The target is the foldase protein PrsA from Bacillales.

Target sequence: MKKSFLTFTLAASVLTLSACSDSGDEKAIVTSDVGDITKNELYEEMKTSIGEQAIQILLIEKVLADKYEVTDKEVDAEYDSNKEELGEEFDQFLTQNNQTEESYKKVIRLNLLQEKALTEGIEVSDQEIQDYYDRQGTELNARHILVADEETATSLKKQLDEGGDFAKLAEENSTDTGSAANGGNVDWFGPGAMVPEFEEAAYGLEVDEISEPIASEYGFHIIQVLEKRQIEDQPALEDQKEELRTEIALSKADQTTLLPKVADLMKEANVEIKDKDLEGALDDILNPETPKVPAE

Starting binder sequence: RRLPVAGLFNFNGGAFVDPKKYKKVVEKFARKMKREGLTFDEVEDELREVLKEVLPDLSEQQINFLLFFAKLYLKKK

This is the structural model for those sequences.
């Protein structure tokens, strides 16, 4: 099945070729004893294969770039970060997926534009950034009891408040097979290791405090934090403040708003497809409820 | 470090990548890696198969990009 990254790369190459002078359309770009291939022949072959996908990618980038700014500095920083993180694996990925530095930077730019669109109008305070940073630098050692229903969790909370043995109750009652046999202990963890509801509750506890029942997709948790520690190598806040701001804003964003935003920008830009062979290229964006194939 | 937004991966000619499905799968594997002491290389094949299952309209190359971005995300901690 064809998809955006492969299509994006090929579409960008095709459109670069299409941007050449009209005087070059009949010029042979490949010669052979069995015939030449002209620029126009290559263009028509590519248009038939990936032309609609290419138009979508180009127009999405154009309408987003008209409204949102992504600088070359931002793109270069993200590229360098990817390269530093993965070293040779990064270069191998690019080669294996037919990417150059230039083409991959176009992928980065489009992603950053989409992030700007999603985070538009989302405020992130300095206090939110500080709190997020402090949590990122803090690990917790905790234990919990997971049960299927709230009544059982409430009963366990009461027993614990009356001096019950947490480890024994976890062994007897917890449905979390990964920790139940070890007194409910989940050992040291940082942000992102636990489901969000567990994480929010655990980071809000004082050491030794036992939580109220906490609902999650797995049932109800009773959580106790045993220890807190600071990680050794937390980068300084000022060196990552804008990255953290974006992470927080994206966590608040509803990503399902992106497609409608792009559609609205295309309508505002008065997009008109002049080539009959490509007239359906934007249907998935502008008319997302129109079936492409018969229901049978 | 951030996972790419959905519009990049499946906005042409088909269903869009559901960003909630992609994020949910990646974060589930992040938790698995941290709790079981696993590296990305040890979970990559399973993650690929789960992504194919939850995002069945994507090509192999599109899945390769999603895995690459997941690797970047998961290695930065």
């Amino acid at each position: 099945m064809k998809k955006s990254f492969l299509t994006f790369t090929l579409a960008a190459s095709v459109l670069t070729l299409s941007a050449c002078s009209d005087s070059g359309d009949e010029k042979a770009i490949v010669t052979s004893d069995v015939g030449d291939i002209t620029k126009n022949e290559l263009y028509e072959e590519m248009k038939t294969s990936i032309g609609e996908q290419a138009i979508q990618i180009l127009l999405i980038e154009k309408v987003l770039a008209d409204k949102y700014e992504v600088t070359d500095k931002e793109v270069d920083a993200e590229y360098d970060s990817n390269k530093e993180e993965l070293g040779e694996e990064f270069d191998q990925f690019l080669t294996q997926n037919n990417q150059t530095e230039e083409s991959y930077k176009k992928v980065i730019r489009l992603n950053l534009l989409q992030e700007k669109a999603l985070t538009e109008g989302i405020e992130v305070s300095d206090q939110e950034i500080q709190d997020y940073y402090d949590r990122q630098g803090t690990e917790l050692n905790a234990r919990h009891i997971l049960v299927a229903d709230e009544e059982t969790a409430t009963s366990l909370k009461k027993q614990l408040d009356e001096g019950g043995d947490f480890a024994k109750l976890a062994e007897e009652n917890s449905t979390d097979t990964g920790s139940a046999a070890n007194g409910g202990n989940v050992d040291w963890f940082g942000p992102g290791a636990m489901v969000p509801e567990f994480e929010e509750a655990a980071y809000g506890l004082e050491v030794d405090e036992i939580s109220e029942p906490i609902a999650s997709e797995y049932g109800f948790h009773i959580i106790q934090v045993l220890e807190k520690r600071q990680i050794e190598d937390q980068p300084a806040l000022e060196d990552q403040k804008e990255e953290l701001r974006t992470e927080i804003a994206l966590s608040k964003a509803d990503q399902t708003t992106l497609l409608p935003k792009v559609a609205d920008l295309m309508k505002e830009a008065n997009v008109e497809i002049k080539d009959k062979d490509l007239e359906g290229a934007l249907d998935d964006i502008l008319n997302p409820e129109t079936p492409k194939v018969p229901a049978e | 470090r951030r996972l790419p937004v959905a519009g990049l991966f499946n906005f042409n000619g088909g269903a869009f990548v559901d960003p909630k499905k992609y994020k949910k799968v990646v974060e589930k594997f992040a938790r698995k890696m941290k709790r079981e002491g696993l590296t990305f290389d040890e979970v990559e094949d399973e993650l690929r198969e789960v992504l194919k299952e939850v995002l069945p309209d994507l090509s192999e190359q599109q899945i390769n990009f999603l895995l690459f971005f997941a690797k970047l995300y998961l290695k930065k901690k």

Nothing here rests on binding measurements; every structure and every effect is a computed prediction.

Round 1. Does the binder bind better with leucine 8 to isoleucine, phenylalanine 68 to proline, phenylalanine 69 to alanine and lysine 76 to arginine?

Prediction: No, it binds far worse, and the starting design remains the incumbent. No reliable pose emerges, so only the old contacts can guide us. In the binder's third helix, Phe68 lies against the target's Leu86, Phe90, Phe93 and Tyr104, Phe69 also touches Tyr104, and Lys76 hydrogen-bonds to Ser81. In the opening loop, Leu8 makes a backbone hydrogen bond to the target's Gln114. Removing both rings and putting proline in a helix could plausibly undo this packing, though no edit is isolated.

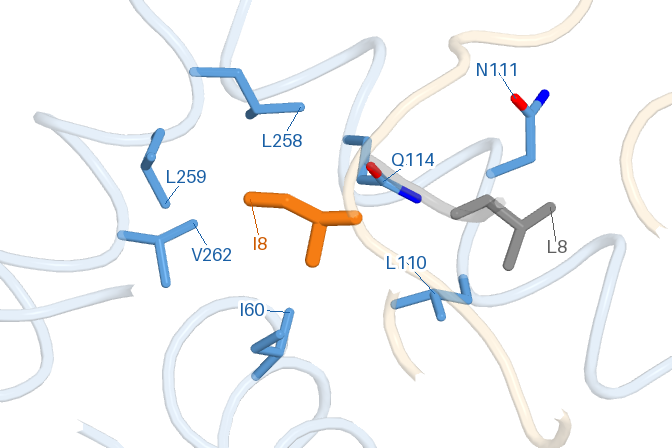
Leucine 8 to isoleucine near the target's Ile60, Gln114 and Leu258, with the old side chain gray, the new one orange and target residues blue. Each close-up shows one of several predicted models, with close polar atoms joined by dashes; some don't hold up in repeat predictions, and the text doesn't count them.

Round 2. Does glycine 7 to serine give better affinity than the incumbent has?

Prediction: No, about equal affinity, and the edit is dropped. The loop glycine has no steady target contact, and serine only grazes the target's Gln114 and Leu258, apparently too lightly to matter.

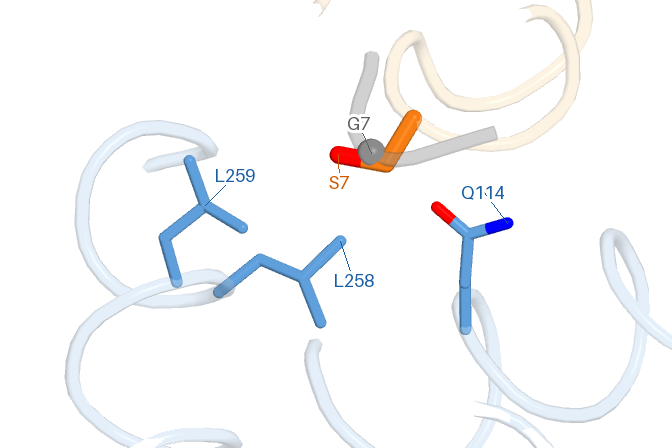
Glycine 7 to serine, with the target's Gln114, Leu258 and Leu259.

Round 3. Should we expect proline 19 to asparagine to leave binding intact, or change it?

Prediction: Change it, for the better, and this design becomes the incumbent. In the binder's first helix, proline rests against the target's Gln255. Asparagine keeps that contact and adds a hydrogen bond, which proline's side chain cannot make and which may explain the gain. Elsewhere, the binder's Val5 gains a backbone hydrogen bond to the target's Gln114, while its Phe65 loses contact with the target's Asn97.

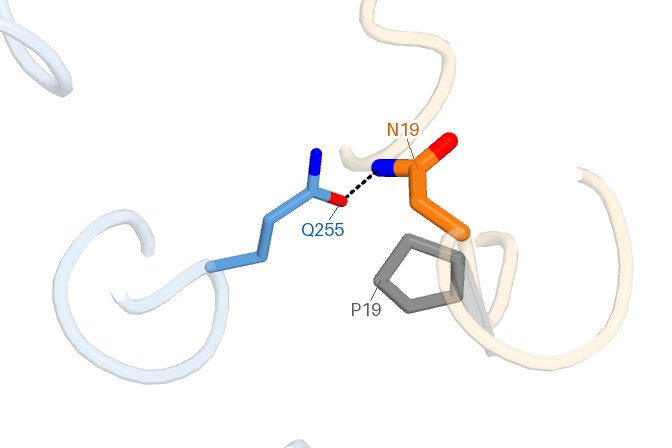
Proline 19 to asparagine, with the target's Gln255.

Round 4. Do valine 5 to isoleucine, phenylalanine 16 to arginine, lysine 20 to glutamate and phenylalanine 65 to tryptophan together favour or disfavour binding?

Prediction: They favour binding, and all four are carried forward. In the opening loop, Arg16 trades phenylalanine's contact with the target's Ile285 for a salt bridge to Asp284, a hydrogen bond to Gln56 and packing against Leu259. Arginine's long stem and charged tip seem suited to this mixed surface.

Ile5 keeps valine's backbone hydrogen bonds to the target's Asn111 and Gln114, and its packing against Gln114, Glu115 and Leu118. Trp65 puts a larger ring against the same target residues as before: Phe93, Gln99, Tyr104 and Val107. Position 20, in the first helix, has no steady contact either way. The binder also gains a backbone hydrogen bond from Gly13 to the target's Gln53 and loses its hydrogen bonds to the target's Asn97. The credit cannot be divided among these edits.

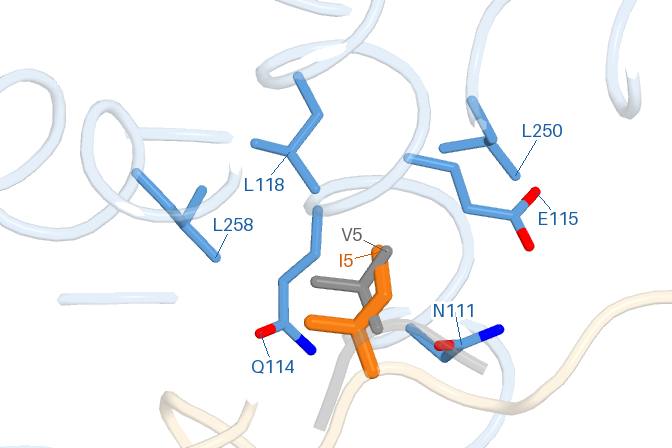
Valine 5 to isoleucine, with the target's Asn111, Gln114, Glu115 and Leu118.

Round 5. Is glycine 7 to serine an upgrade on this new incumbent?

Prediction: No, it is a sideways move, and the incumbent stays. Glycine now brushes the target's Gln114, and serine adds only a faint touch on Leu258.

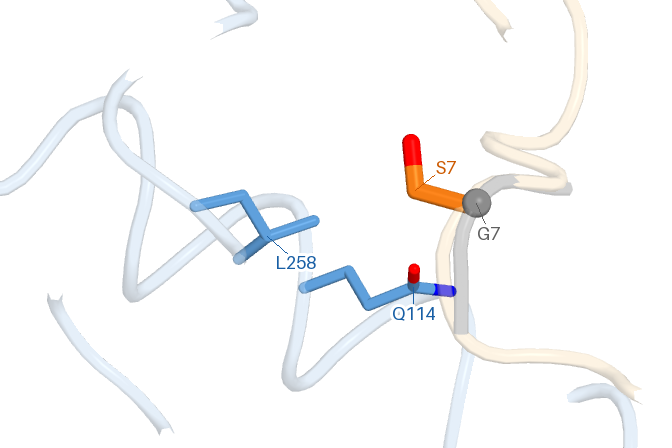
Glycine 7 to serine, with the target's Gln114 and Leu258.

Round 6. Does binding go up with arginine 2 to histidine, proline 4 to threonine, phenylalanine 68 to lysine and lysine 76 to threonine?

Prediction: No, it falls sharply, and the edits are discarded. The variant has no trustworthy pose. In the incumbent, Arg2 forms salt bridges with the target's Glu115 and Glu243, which the shorter, mostly neutral histidine is unlikely to replace. Lysine at 68 would bring charge to the hydrophobic patch around the target's Phe90 and Phe93. Either could matter, although the binder's Pro4, which grazes the target's Asn111, and Lys76, which rests on the target's Glu85, change too.

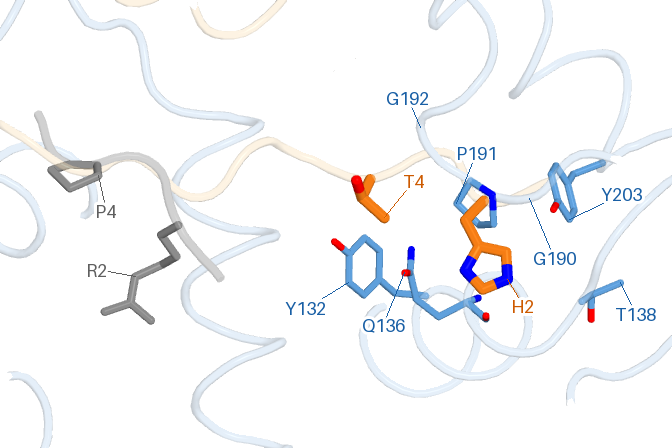
Arginine 2 to histidine and proline 4 to threonine, laid onto the earlier design's pose, with the target's Tyr132, Gln136, Pro191 and Tyr203.

Round 7. Do arginine 2 to aspartate, leucine 8 to valine, arginine 16 to serine and alanine 30 to arginine give better affinity than the incumbent has?

Prediction: No, poorer affinity, so the incumbent stands. Asp2 loses the salt bridges to the target's glutamates and touches only Leu250. Leu8 reaches the target's Ile60, Gln114, Leu258 and Val262, whereas the shorter valine merely skims that surface. Ser16 keeps none of arginine's contacts, and position 30, in the first helix, stays marginal. The binder's Arg1 picks up salt bridges to the target's Glu78 and Glu115, seemingly too little compensation.

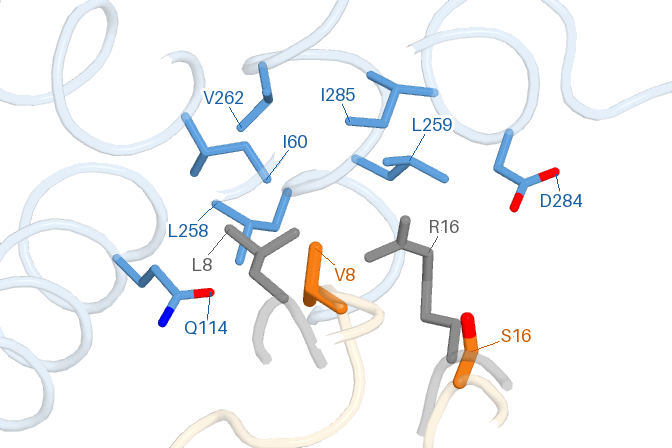
Leucine 8 to valine and arginine 16 to serine, with the target's Ile60, Gln114, Leu258, Leu259 and Asp284.

Round 8. Should we expect asparagine 12 to proline to alter binding, or leave it intact?

Prediction: Leave it about intact, and the edit is not kept. This loop asparagine hardly reaches the target's Gln53, while proline settles against Ile50. Meanwhile the binder's Gly13 loses its hydrogen bond to the target's Gln53, and its Phe9 loses contact with the target's Asn111. The gain and losses may cancel.

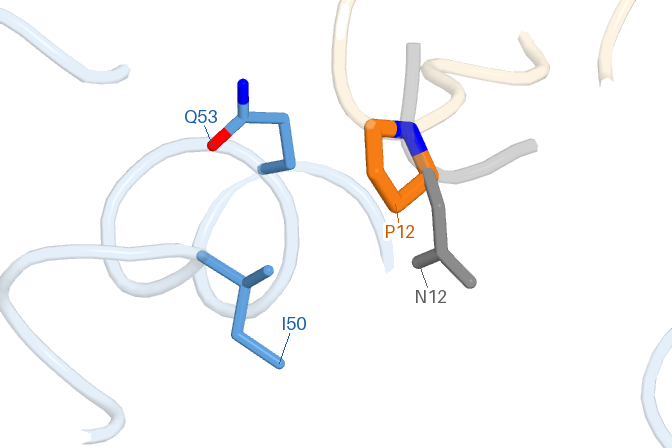
Asparagine 12 to proline, with the target's Ile50 and Gln53.

Round 9. Is binding favoured or disfavoured by isoleucine 5 to tryptophan, phenylalanine 9 to leucine, asparagine 10 to histidine and lysine 76 to methionine?

Prediction: It is disfavoured, and the incumbent holds. Trp5 loses isoleucine's backbone hydrogen bonds and leaves the target's Glu115 and Leu118 for Gln255 and Leu258. Leu9 gives up phenylalanine's packing on the target's Val107, Leu110 and Asn111, and His10 loses asparagine's contact with the target's Gln53. Met76 still touches the target's Glu85. The binder's unedited Leu8 loses contacts too, suggesting that the loop as a whole sits less snugly.

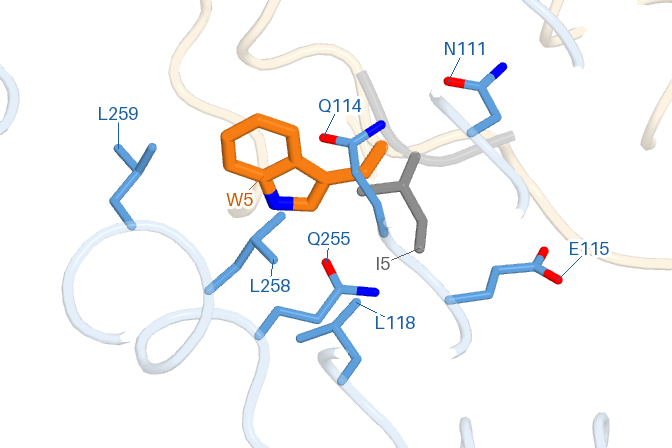
Isoleucine 5 to tryptophan, with the target's Gln114, Leu118, Gln255 and Leu258.

Round 10. Is isoleucine 5 to alanine with lysine 75 to methionine an upgrade over the incumbent?

Prediction: No, it is a downgrade, and neither edit is kept. Ala5 retains the backbone hydrogen bonds but no longer reaches the target's Glu115 and Leu118. In the third helix, Met75 lies against the target's Glu85 and Leu86, but has no charge to continue lysine's salt bridge with Glu89. The binder's Leu8 and Gly13 also lose backbone hydrogen bonds to the target. Lost packing, lost charge pairing or both could be responsible.

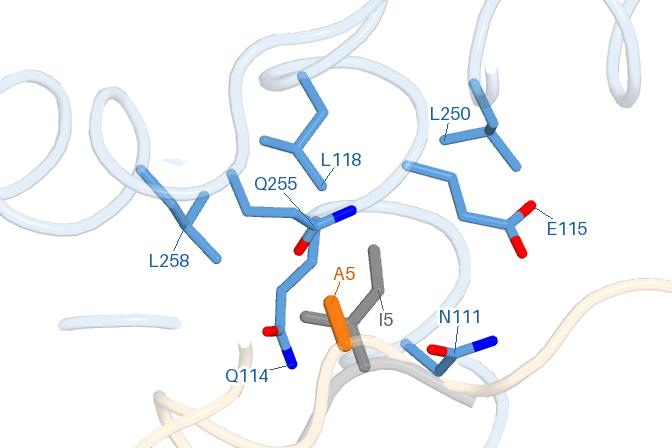
Isoleucine 5 to alanine, with the target's Asn111, Gln114, Glu115 and Leu118.

Round 11. Do arginine 1 to proline and glycine 7 to serine make the binder bind better?

Prediction: Yes, binding goes up, and both edits enter the incumbent. Pro1 gives up arginine's backbone hydrogen bonds to the target's Glu243 and Glu247 and only brushes them. Ser7 again grazes the target's Gln114 and Leu258. The binder's Arg2 now also packs against the target's Glu243, and its Leu8 against the target's Leu259. Serine alone makes no clear difference in round 5, which points to proline or the combination. Proline's own contacts do not explain the gain, though it may help seat the loop.

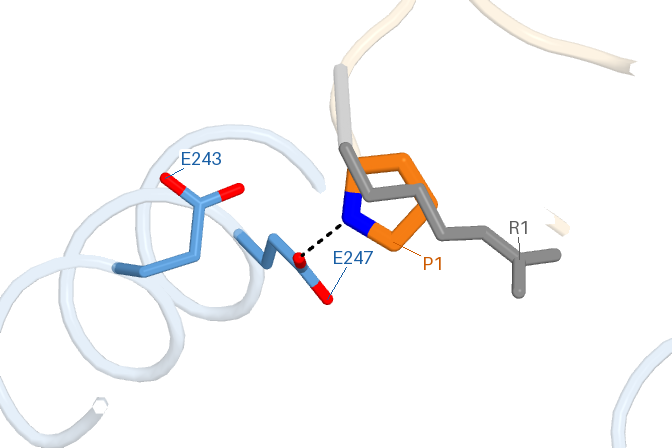
Arginine 1 to proline, with the target's Glu243 and Glu247.

Round 12. Does affinity improve with arginine 2 to asparagine, isoleucine 5 to methionine, asparagine 19 to lysine and arginine 31 to tyrosine?

Prediction: No, affinity is much poorer, and the incumbent stays. The binder shifts on the target. Asn2 replaces arginine's salt bridges and packing with a hydrogen bond to the backbone of the target's Glu247, and Met5 has no steady contact. Lys19 still hydrogen-bonds to the target's Gln255. In the first helix, Tyr31 keeps the target's Met194 and Val195 but exchanges Ala193 for Tyr218. The binder's Arg35 finds a salt bridge with the target's Asp176, which apparently cannot offset the loosened opening loop.

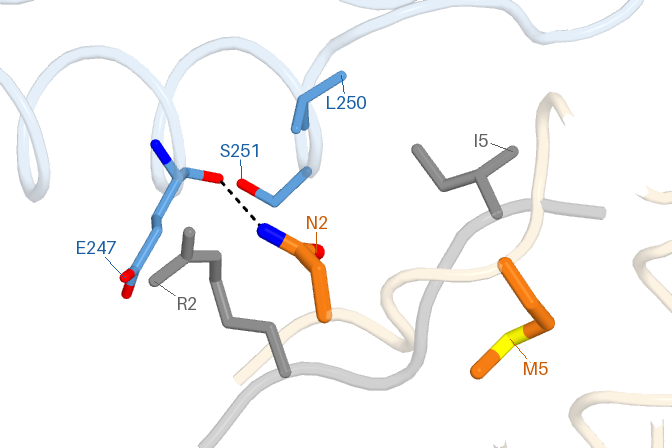
Arginine 2 to asparagine and isoleucine 5 to methionine, with the old binder laid onto the new pose and the target's Glu247, Leu250 and Ser251.

Round 13. Should we expect alanine 6 to proline to leave binding as it is, or change it?

Prediction: Leave it about as it is, so alanine stays. Alanine only just touches the target's Gln114, and proline has no steady contact. This loop position probably has little to lose.

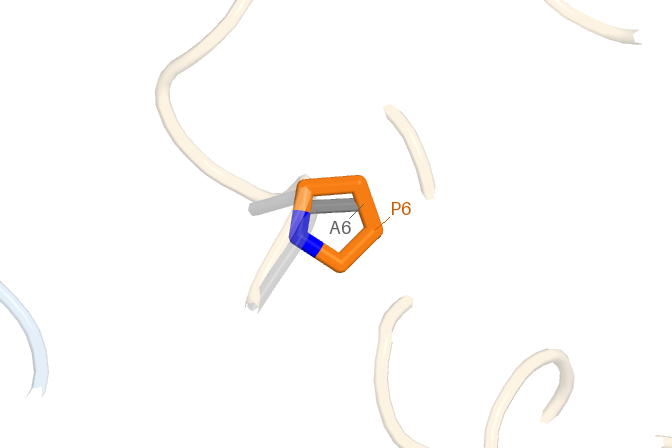
Alanine 6 to proline, with no target residue close enough to be drawn.

Round 14. Do proline 4 to methionine, isoleucine 5 to glutamate, phenylalanine 68 to tyrosine and lysine 76 to arginine favour or disfavour binding?

Prediction: They strongly disfavour it, and none is kept. The pose moves. Glu5 retains only the backbone hydrogen bond to the target's Asn111, and its negative charge may be unwelcome near Glu115. Tyr68 touches just Phe93 of the target's hydrophobic patch, perhaps because its hydroxyl fits poorly there. Met4 gains packing on the target's Ile108 and Asn111, and Arg76 gains salt bridges to the target's Glu78 and Glu85, but the binder's Arg2 loses its bridge to the target's Glu243. No single cause can be assigned.

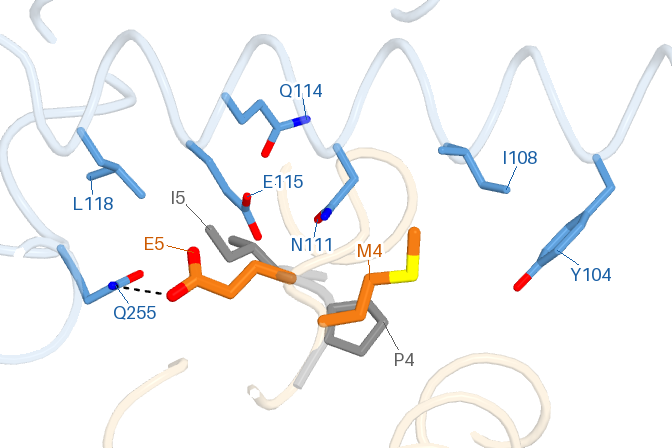
Isoleucine 5 to glutamate and proline 4 to methionine, with the target's Ile108, Asn111, Gln114 and Glu115.

The best design is the incumbent from round 11, which has a confidently modelled interface and is predicted to bind far better than the start. It carries Pro1, Ile5, Ser7, Arg16, Asn19, Glu20 and Trp65.

Final binder sequence: PRLPIASLFNFNGGARVDNEKYKKVVEKFARKMKREGLTFDEVEDELREVLKEVLPDLSEQQINWLLFFAKLYLKKK

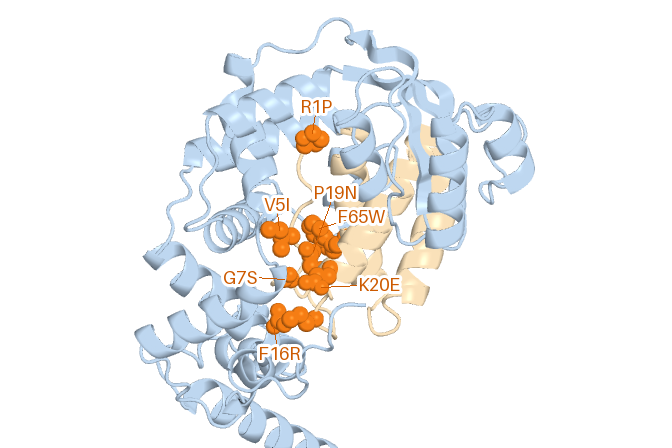
The final complex, with the target pale blue, the binder pale orange and side chains that differ from the start as orange spheres.

What does PrsA want from a binder? Since most edits come in groups, many single preferences are inferences. In the binder's opening loop, the predictions favour arginine at 2 for the target's Glu115 and Glu243, and arginine at 16 for its Asp284 and Gln56. They favour a branched, medium-sized hydrophobic side chain at 5, with the backbone bonded to the target's Asn111 and Gln114, alongside Leu8 and Phe9 on the nearby hydrophobic surface. Proline at 1 is favoured in the company of Ser7, while the edits tried alone at 6, 7 and 12 matter little.

In the first helix, the predictions favour asparagine at 19 for a hydrogen bond to the target's Gln255, and Arg31 remains against the target's Ala193 to Val195. In the third, they favour aromatic rings at 65, 68 and 69 for the patch around the target's Phe93, Tyr104 and Val107, with lysines at 71 and 75 pairing with its Glu89.

The predictions advise against combinations that remove the positive charge at binder positions 2, 16 or 75, shorten Leu8, make position 5 tiny, bulky, unbranched or acidic, or put proline, lysine or tyrosine in place of Phe68. New salt bridges elsewhere do not rescue the designs that lose these central contacts.